Antibody Fv variants against a putative aspartyl protease from Bacteroidota

The surface covered by the antibody on this putative aspartyl protease from Bacteroidota consisted mainly of strands and neighbouring loops. The strands presented hydrophobic side chains, a tyrosine and several threonines, while the loops were rich in acidic and amide groups. All structures and rankings below were computed, so effects on binding are predictions and were not measured.

Target sequence: MKITLVPIQTLNIENDGFHLMTKGLINGIEASFLIDTGASRTVFDQTVIRKFINDQEFEENEKLSTGLGTNSMPSQVAHIDYITLGELTITDYTAIVIDLTHVHQSYQQLNLPDINCVLGGDILKKYKAVINYKTKSMKLYY

Starting Fv: VH: QVQLVQSGAEVKKPGASVKVSCKASGYTFRFYYMHWVRQAPGQGLEWMGYIVPKPNVKKYNEKFKGKATMTSDTSASTAYMELSSLRSDDTAVYYCARGDKIKPYVLAYWGQGTTVTVSS VL: DIVMTQSPSTLSASVGDRVTITCKASQSVSNYLAWYQQKPGKAPKLLISDASSLESGVPSRFSGSGSGTEFTLTISSLQPDDFATYFCQQRRSRPVTFGQGTKLEIK

Structure prediction before any mutation:
């Protein structure tokens, strides 16, 4: 079993809340991931997904839930050839694509970095993520 | 300047194997999609698959699974494609092609091609 | 697999002519279509991506149009260097597929 350590950034939001962000690669292109342990599935932003998947076919998706405070059904899925987080590579990933405009607007109002993807439980659980707030890192086992 | 230089022509008998090389220069080899495309005599182009060298991600067109094996050597900036159990209908020109950075299935740069002839 | 069908298979034309090559997809490929030029004994060369986006260094007499299932490549004033075989390619879904080619010959 191999281990990779990925740096995380704490983003301060209103009322002393915070979000965790990390960087990785989607199809070789740098992307920002919001770490959301409350999300059941990893989701990608509809407005920027074409930057990464480079025009892969979208498919209608069955009903799914999200952890971003909405139970909206994702409208599309997309194929991603690979995602890299540190030394971990995830291949042939089926991504859920949703509209993250409200997240972008909230981040913009707070002068926070843009995000491209919400990293959810399907990846976090599969790779046994250990989030360490003291060291500001996430360990992934693969 | 991006350049893809392929190995020379091969003449093989049925049942043999051949390994075609594609040496890349002028860009960071390990992060780009390297595709392989076949062109049989008098015919069109067929996509065989790709490899991304560093993550060692491979995808084959189903038609060529079991026939083709793609590998790479990142220290040599070289991609390889091996064809096994050659038959006369494997006679073709085989191209390597690098995908565009943003549009990896748009084949922006091509090697000169390697002619593989399979005859008894 | 998405089948790409080009017409005509062979086209005879003279220098200075306006020529049009058509590519039809068996299902919608949106604008995810590229055009390549191939001269005898040489590798294909990318001309156009995203149906109409001209690649750097490609002469402006080349243009592409279309979306969905029907696409055209147009050469507005044919030059001697343009006699070649032309291929369309869809990248909407895998496997990526090419048209069978259109050979443009001198009349």
């Amino acid at each position: 079993m191999k281990i990779t350590l990925v740096p995380i950034q704490t983003l301060n939001i209103e009322n002393d809340g915070f979000h965790l962000m990390t960087k990785g690669l989607i199809n070789g292109i740098e992307a920002s991931f919001l770490i959301d342990t409350g999300a059941s599935r990893t989701v990608f932003d509809q407005t920027v997904i074409r930057k990464f998947i480079n025009d892969q076919e979208f498919e209608e998706n069955e009903k799914l839930s999200t952890g971003l405070g909405t139970n909206s059904m994702p409208s599309q899925v997309a194929h991603i050839d690979y995602i890299t987080l540190g030394e971990l590579t995830i291949t042939d990933y089926t991504a859920i694509v949703i509209d993250l405009t409200h997240v972008h607007q909230s981040y913009q109002q707070l002068n926070l970095p843009d995000i491209n993807c919400v990293l959810g439980g399907d990846i976090l659980k599969k790779y046994k993520a250990v989030i360490n707030y003291k060291t500001k890192s996430m360990k992934l086992y693969y | 300047q991006v350049q893809l230089v392929q190995s020379g022509a091969e003449v093989k008998k049925p049942g043999a194997s051949v390994k075609v090389s594609c040496k890349a220069s002028g860009y960071t080899f390990r992060f780009y999609y390297m595709h392989w495309v076949r062109q049989a005599p008098g015919q069109g182009l067929e996509w065989m698959g790709y490899i991304v060298p560093k993550p060692n991600v491979k995808k084959y067109n189903e038609k060529f699974k079991g026939k083709a094996t793609m590998t790479s050597d990142t220290s040599a900036s070289t991609a390889y494609m091996e064809l096994s159990s050659l038959r006369s209908d494997d006679t073709a020109v085989y191209y390597c092609a690098r995908g565009d950075k943003i549009k990896p299935y748009v084949l922006a740069y091509w090697g000169q091609g390697t002619t593989v002839t399979v005859s008894s | 697999d998405i089948v790409m069908t080009q017409s005509p298979s062979t086209l005879s034309a003279s220098v200075g002519d306006r020529v049009t090559i058509t590519c039809k997809a068996s299902q919608s490929v949106s604008n995810y279509l590229a055009w390549y030029q191939q001269k005898p004994g040489k590798a294909p060369k990318l001309l156009i991506s995203d149906a109409s986006s001209l690649e750097s260094g490609v002469p402006s007499r080349f243009s592409g149009s279309g979306s969905g299932t029907e696409f055209t490549l147009t050469i507005s004033s044919l030059q001697p260097d343009d006699f070649a075989t032309y291929f369309c390619q869809q990248r909407r879904s895998r496997p990526v597929t090419f048209g069978q080619g259109t050979k443009l010959e001198i009349k």

Binder residues are marked HC (heavy chain) or LC (light chain), and unmarked residues belong to the target. Numbering is sequential along each chain and follows no antibody scheme.

1. The first candidate was HC P55L + HC I102S, in CDR-H2 and CDR-H3. The starting Fv had no reliable placement on the target, so neither original residue had assignable contacts. The candidate ranked worse, and the start remained the running best. Its placement was also uncertain, leaving no structural explanation.

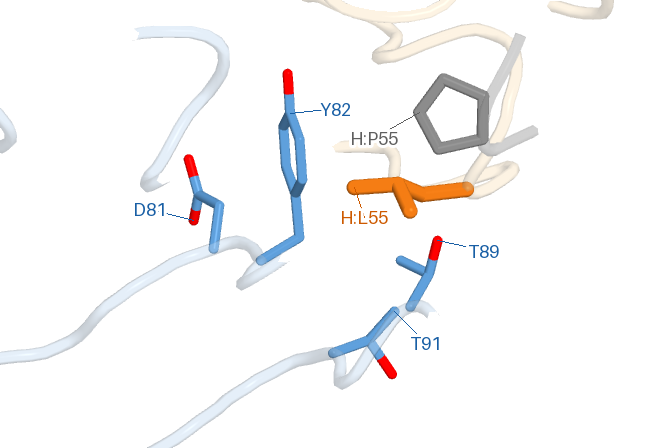
HC P55L is shown with the old side chain in gray, the new one in orange, and target D81, Y82, T89 and T91 in blue. Only one of the repeated predictions is pictured each time, with dashes for its possible hydrogen bonds; some don't hold up in repeat predictions, and the text doesn't count them.

2. HC F31Y + LC E55Q added a hydroxyl in CDR-H1 and removed a negative charge in CDR-L2, again with no earlier contacts to consult. This pair ranked better and became the running best. The Fv now had a defined pose, although neither new residue touched the target consistently. Losing a carboxylate may have suited the acidic surface, but the two contributions could not be separated.

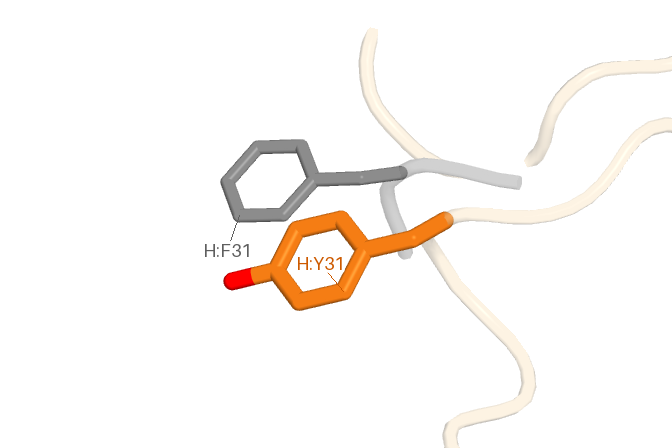
HC F31Y is shown, with no target residue near enough to draw.

3. HC Y33H replaced a CDR-H1 tyrosine that hydrogen-bonded to D81 and lay against both D81 and Y82. The candidate ranked far worse and was dropped. No dependable pose remained, suggesting that the smaller histidine could not reproduce the combination of a broad ring and a hydroxyl reaching D81.

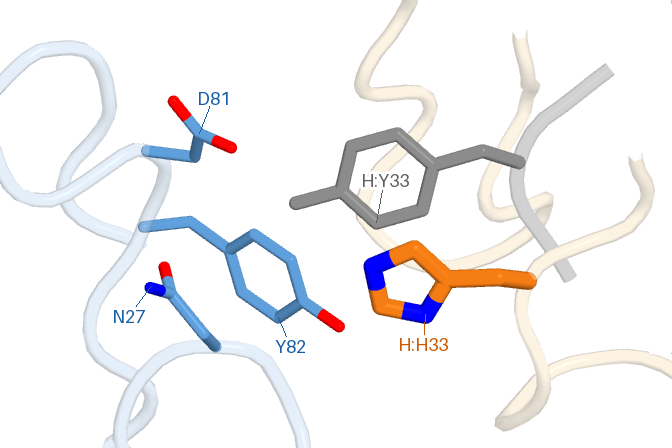
HC Y33H is shown beside target N27, D81 and Y82.

4. In HC P55N + HC I102H, the outgoing proline rested on Y82 and T89, whereas the isoleucine only grazed N54. The result ranked far worse than the running best, and the Fv could not be placed with confidence. Proline may have supplied both a compact nonpolar contact and a restraint on CDR-H2, though the second replacement could also have contributed.

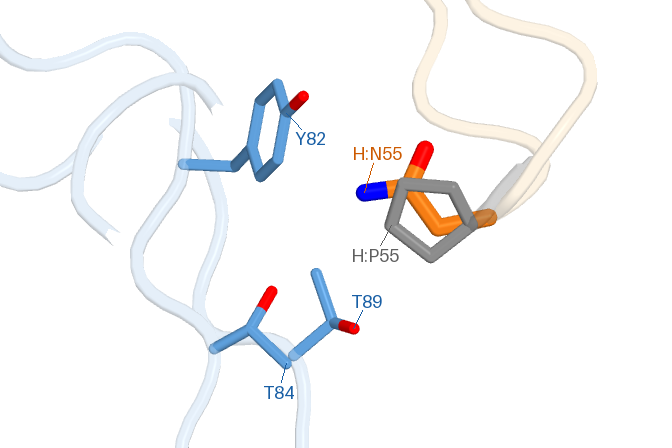
HC P55N is overlaid on the earlier design's pose, with target Y82, T84 and T89.

5. Next came HC K103R + LC R91Y. The CDR-H3 lysine lightly touched N54 and D55, and the CDR-L3 arginine packed against D55 and formed a salt bridge with it. The pair ranked worse and was not kept. HC R103 had no stable contact, while LC Y91 made a backbone hydrogen bond to N54. The pose shifted, bringing HC Y31 onto Y82 and HC Y50 to D81 as HC Y105 left D81. Loss of the charge pairing with D55 was a plausible cause.

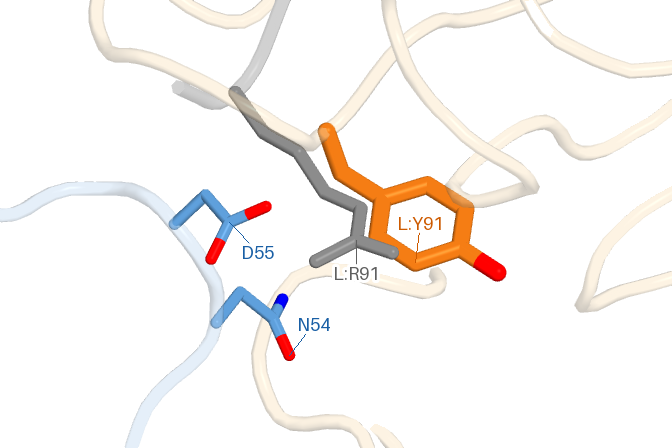
LC R91Y is shown with target N54 and D55.

6. LC R91N alone replaced the same arginine that had paired with D55. It too ranked worse, leaving the running best unchanged. The asparagine made a backbone hydrogen bond to N54, and the pose moved again, costing HC Y105 its packing on D81. New bonds elsewhere, including a salt bridge from HC K54 to E87, did not compensate. A short, neutral side chain apparently suited this acidic loop less than a long, positive one.

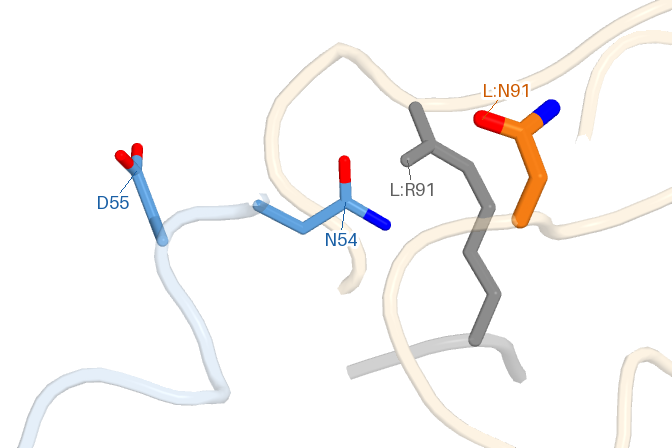
LC R91N is shown with target N54 and D55.

7. HC P55M + LC R92H exchanged the proline lying on Y82 and T89 and a CDR-L3 arginine that brushed Q56 and F58. This candidate ranked far worse and was set aside without a credible pose. All three replacements of HC P55 had now accompanied a decline, which hinted that the rigid ring mattered, although none had been made alone.

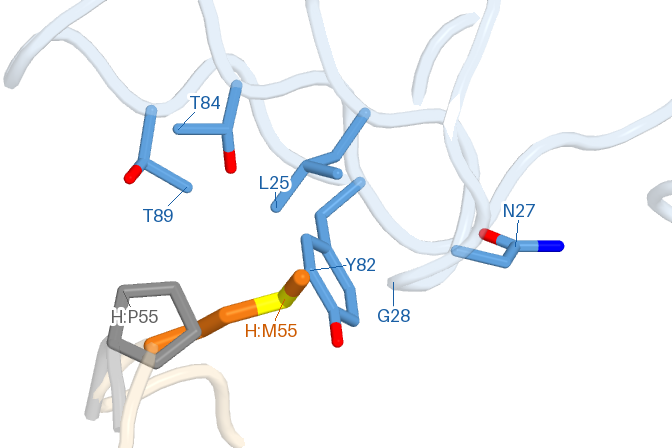
HC P55M is overlaid on the earlier design's pose, near target residues including L25, Y82 and T89.

8. HC K103R + HC Y105W altered two CDR-H3 residues: the lysine at the edge of N54 and D55, and a tyrosine that packed against and hydrogen-bonded to D81. The candidate ranked about the same, so the running best stood. The tryptophan only skimmed D55 and D81, but the arginine settled against N54, HC Y31 reached L25, and HC Y33 hydrogen-bonded to N27. These gains may have offset the reduced contact with D81.

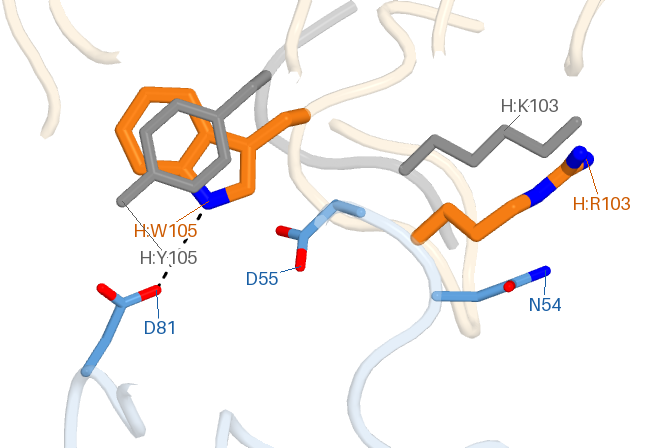
HC K103R + HC Y105W is shown with target N54, D55 and D81.

9. HC K103P + LC R91Y revisited the lysine near N54 and D55 and the arginine salt-bridged to D55. The combination ranked far worse and was discarded, with its placement unresolved. It differed from candidate 5 only in having proline at HC position 103, so the additional penalty probably reflected a backbone constraint or lost positive charge there.

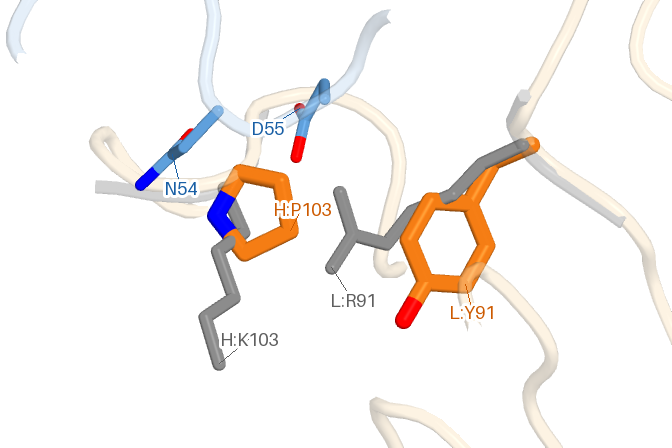
HC K103P + LC R91Y is overlaid on the earlier design's pose, with target N54 and D55.

10. HC V57F + HC K59H changed a CDR-H2 valine seated against Y82 and T91 and a lysine salt-bridged to D92. Compared with the running best, it ranked far worse and went no further. The prediction gave no trustworthy pose. Phenylalanine may have crowded the strands, and the shorter, mostly neutral histidine would be a poorer partner for D92, but either could have been responsible.

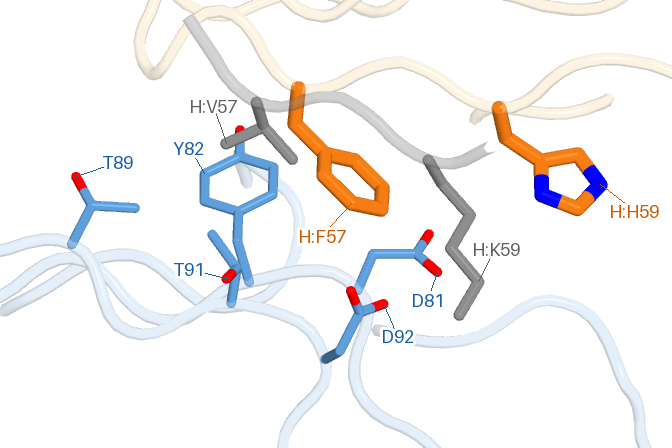
HC V57F + HC K59H is shown with target D81, Y82, T89, T91 and D92.

11. HC R30D reversed the charge of a CDR-H1 residue that had no persistent target contact. It ranked far better and became the running best. The aspartate made no steady contact either, but HC Y31 now packed on L25 and HC K101 hydrogen-bonded to the backbone of G28, while HC P55 left T89. The benefit therefore seemed indirect, perhaps arising from a changed charge balance that repositioned the lysine-bearing HC loops.

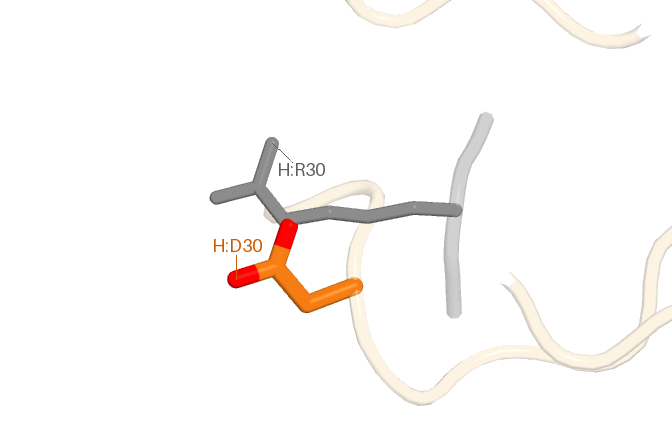
HC R30D is shown, with no target residue near enough to draw.

12. HC Y31F + LC R91Y was built on this new background, where the tyrosine touched L25 and the arginine lay against D55 and hydrogen-bonded to the backbone of N54. The pair ranked far worse and was not retained. HC F31 packed on Y82 and made a backbone hydrogen bond to it, while LC Y91 scarcely reached N54. Despite some gains elsewhere, HC V57 lost Y82 and HC Y105 lost D81, suggesting a less favorable fit around these two target residues.

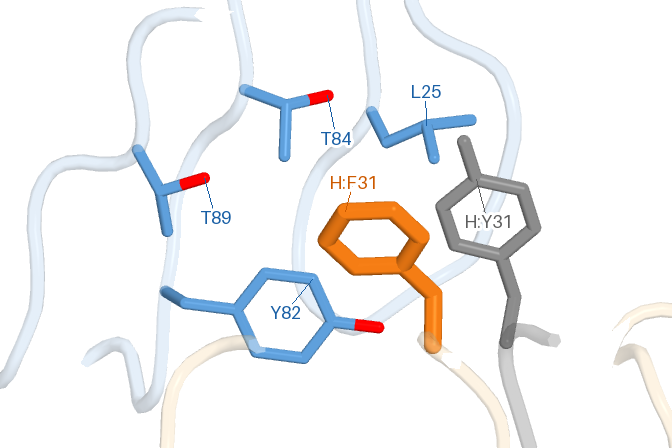
HC Y31F is shown with target L25, Y82, T84 and T89.

13. LC R91Y by itself removed the arginine contacting N54 and D55. This ranked worse, and the arginine stayed. The tyrosine barely met N54, and although other LC residues gained contacts with D55, Q56 and E57, LC S30 lost its hydrogen bond to E57. Arginine again appeared the better match for this loop. The steeper fall of candidate 12 implied that removing the HC Y31 hydroxyl carried its own cost, at least alongside LC Y91.

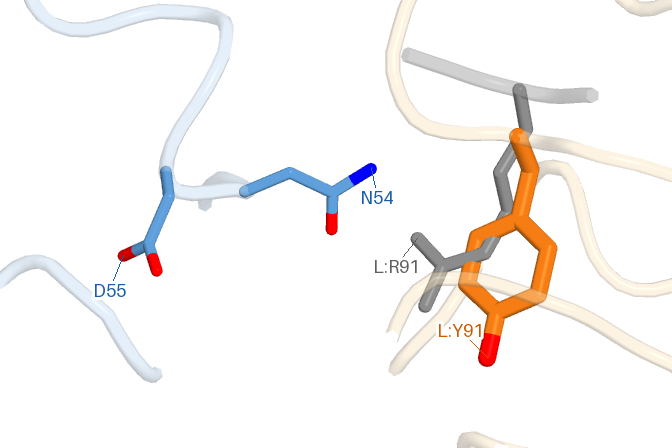
LC R91Y is shown beside target N54 and D55.

14. HC Y31H + HC I102Y replaced the tyrosine on L25 and an isoleucine in glancing contact with I29 and N54. The candidate ranked better, and both replacements were kept. The histidine packed against L25 and G28, the new tyrosine rested on I29 and made a backbone hydrogen bond to N54, and HC P55 regained T89. Fuller coverage of the patch around L25 and I29 probably helped, though neither replacement could be credited alone.

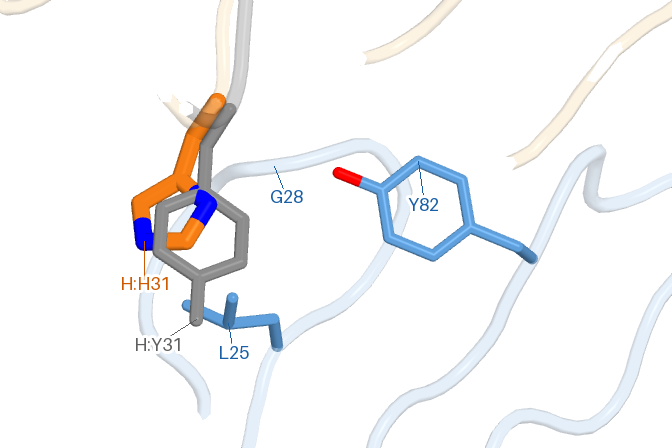
HC Y31H is shown with target L25, G28 and Y82.

Candidate 14 was the best overall. It carried HC R30D + HC F31H + HC I102Y + LC E55Q relative to the start, ranked far better than that design, and had a confidently predicted interface.

Final Fv: VH: QVQLVQSGAEVKKPGASVKVSCKASGYTFDHYYMHWVRQAPGQGLEWMGYIVPKPNVKKYNEKFKGKATMTSDTSASTAYMELSSLRSDDTAVYYCARGDKYKPYVLAYWGQGTTVTVSS VL: DIVMTQSPSTLSASVGDRVTITCKASQSVSNYLAWYQQKPGKAPKLLISDASSLQSGVPSRFSGSGSGTEFTLTISSLQPDDFATYFCQQRRSRPVTFGQGTKLEIK

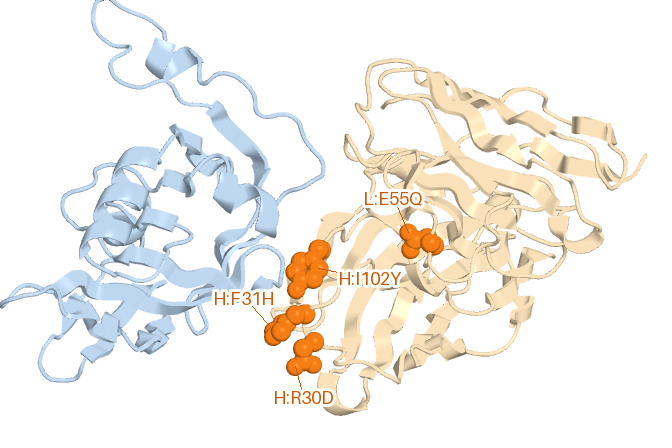
The final complex is shown with the target in pale blue, the binder in pale orange, and side chains that differ from the start as orange spheres.

Around D81 and Y82, the predictions favored a hydrogen-bonding aromatic at HC Y33, supported by HC Y105, compact nonpolar side chains at HC V52, HC P55 and HC V57, and a positive HC K59 facing D92. Along the loop from N54 to E57, they favored arginine at LC position 91, with LC Y32 and LC R92 adding packing and LC R94 supplying the final salt bridge to D55. The rings of HC H31 and HC Y102 together covered L25, G28 and I29, and aspartate was preferred to arginine at HC position 30 even without direct contact. The predictions argued against histidine at HC position 33, tyrosine or asparagine at LC position 91, and proline at HC position 103. On the weaker evidence of paired replacements, they also discouraged exchanging HC P55, or enlarging HC V57 while removing the charge of HC K59.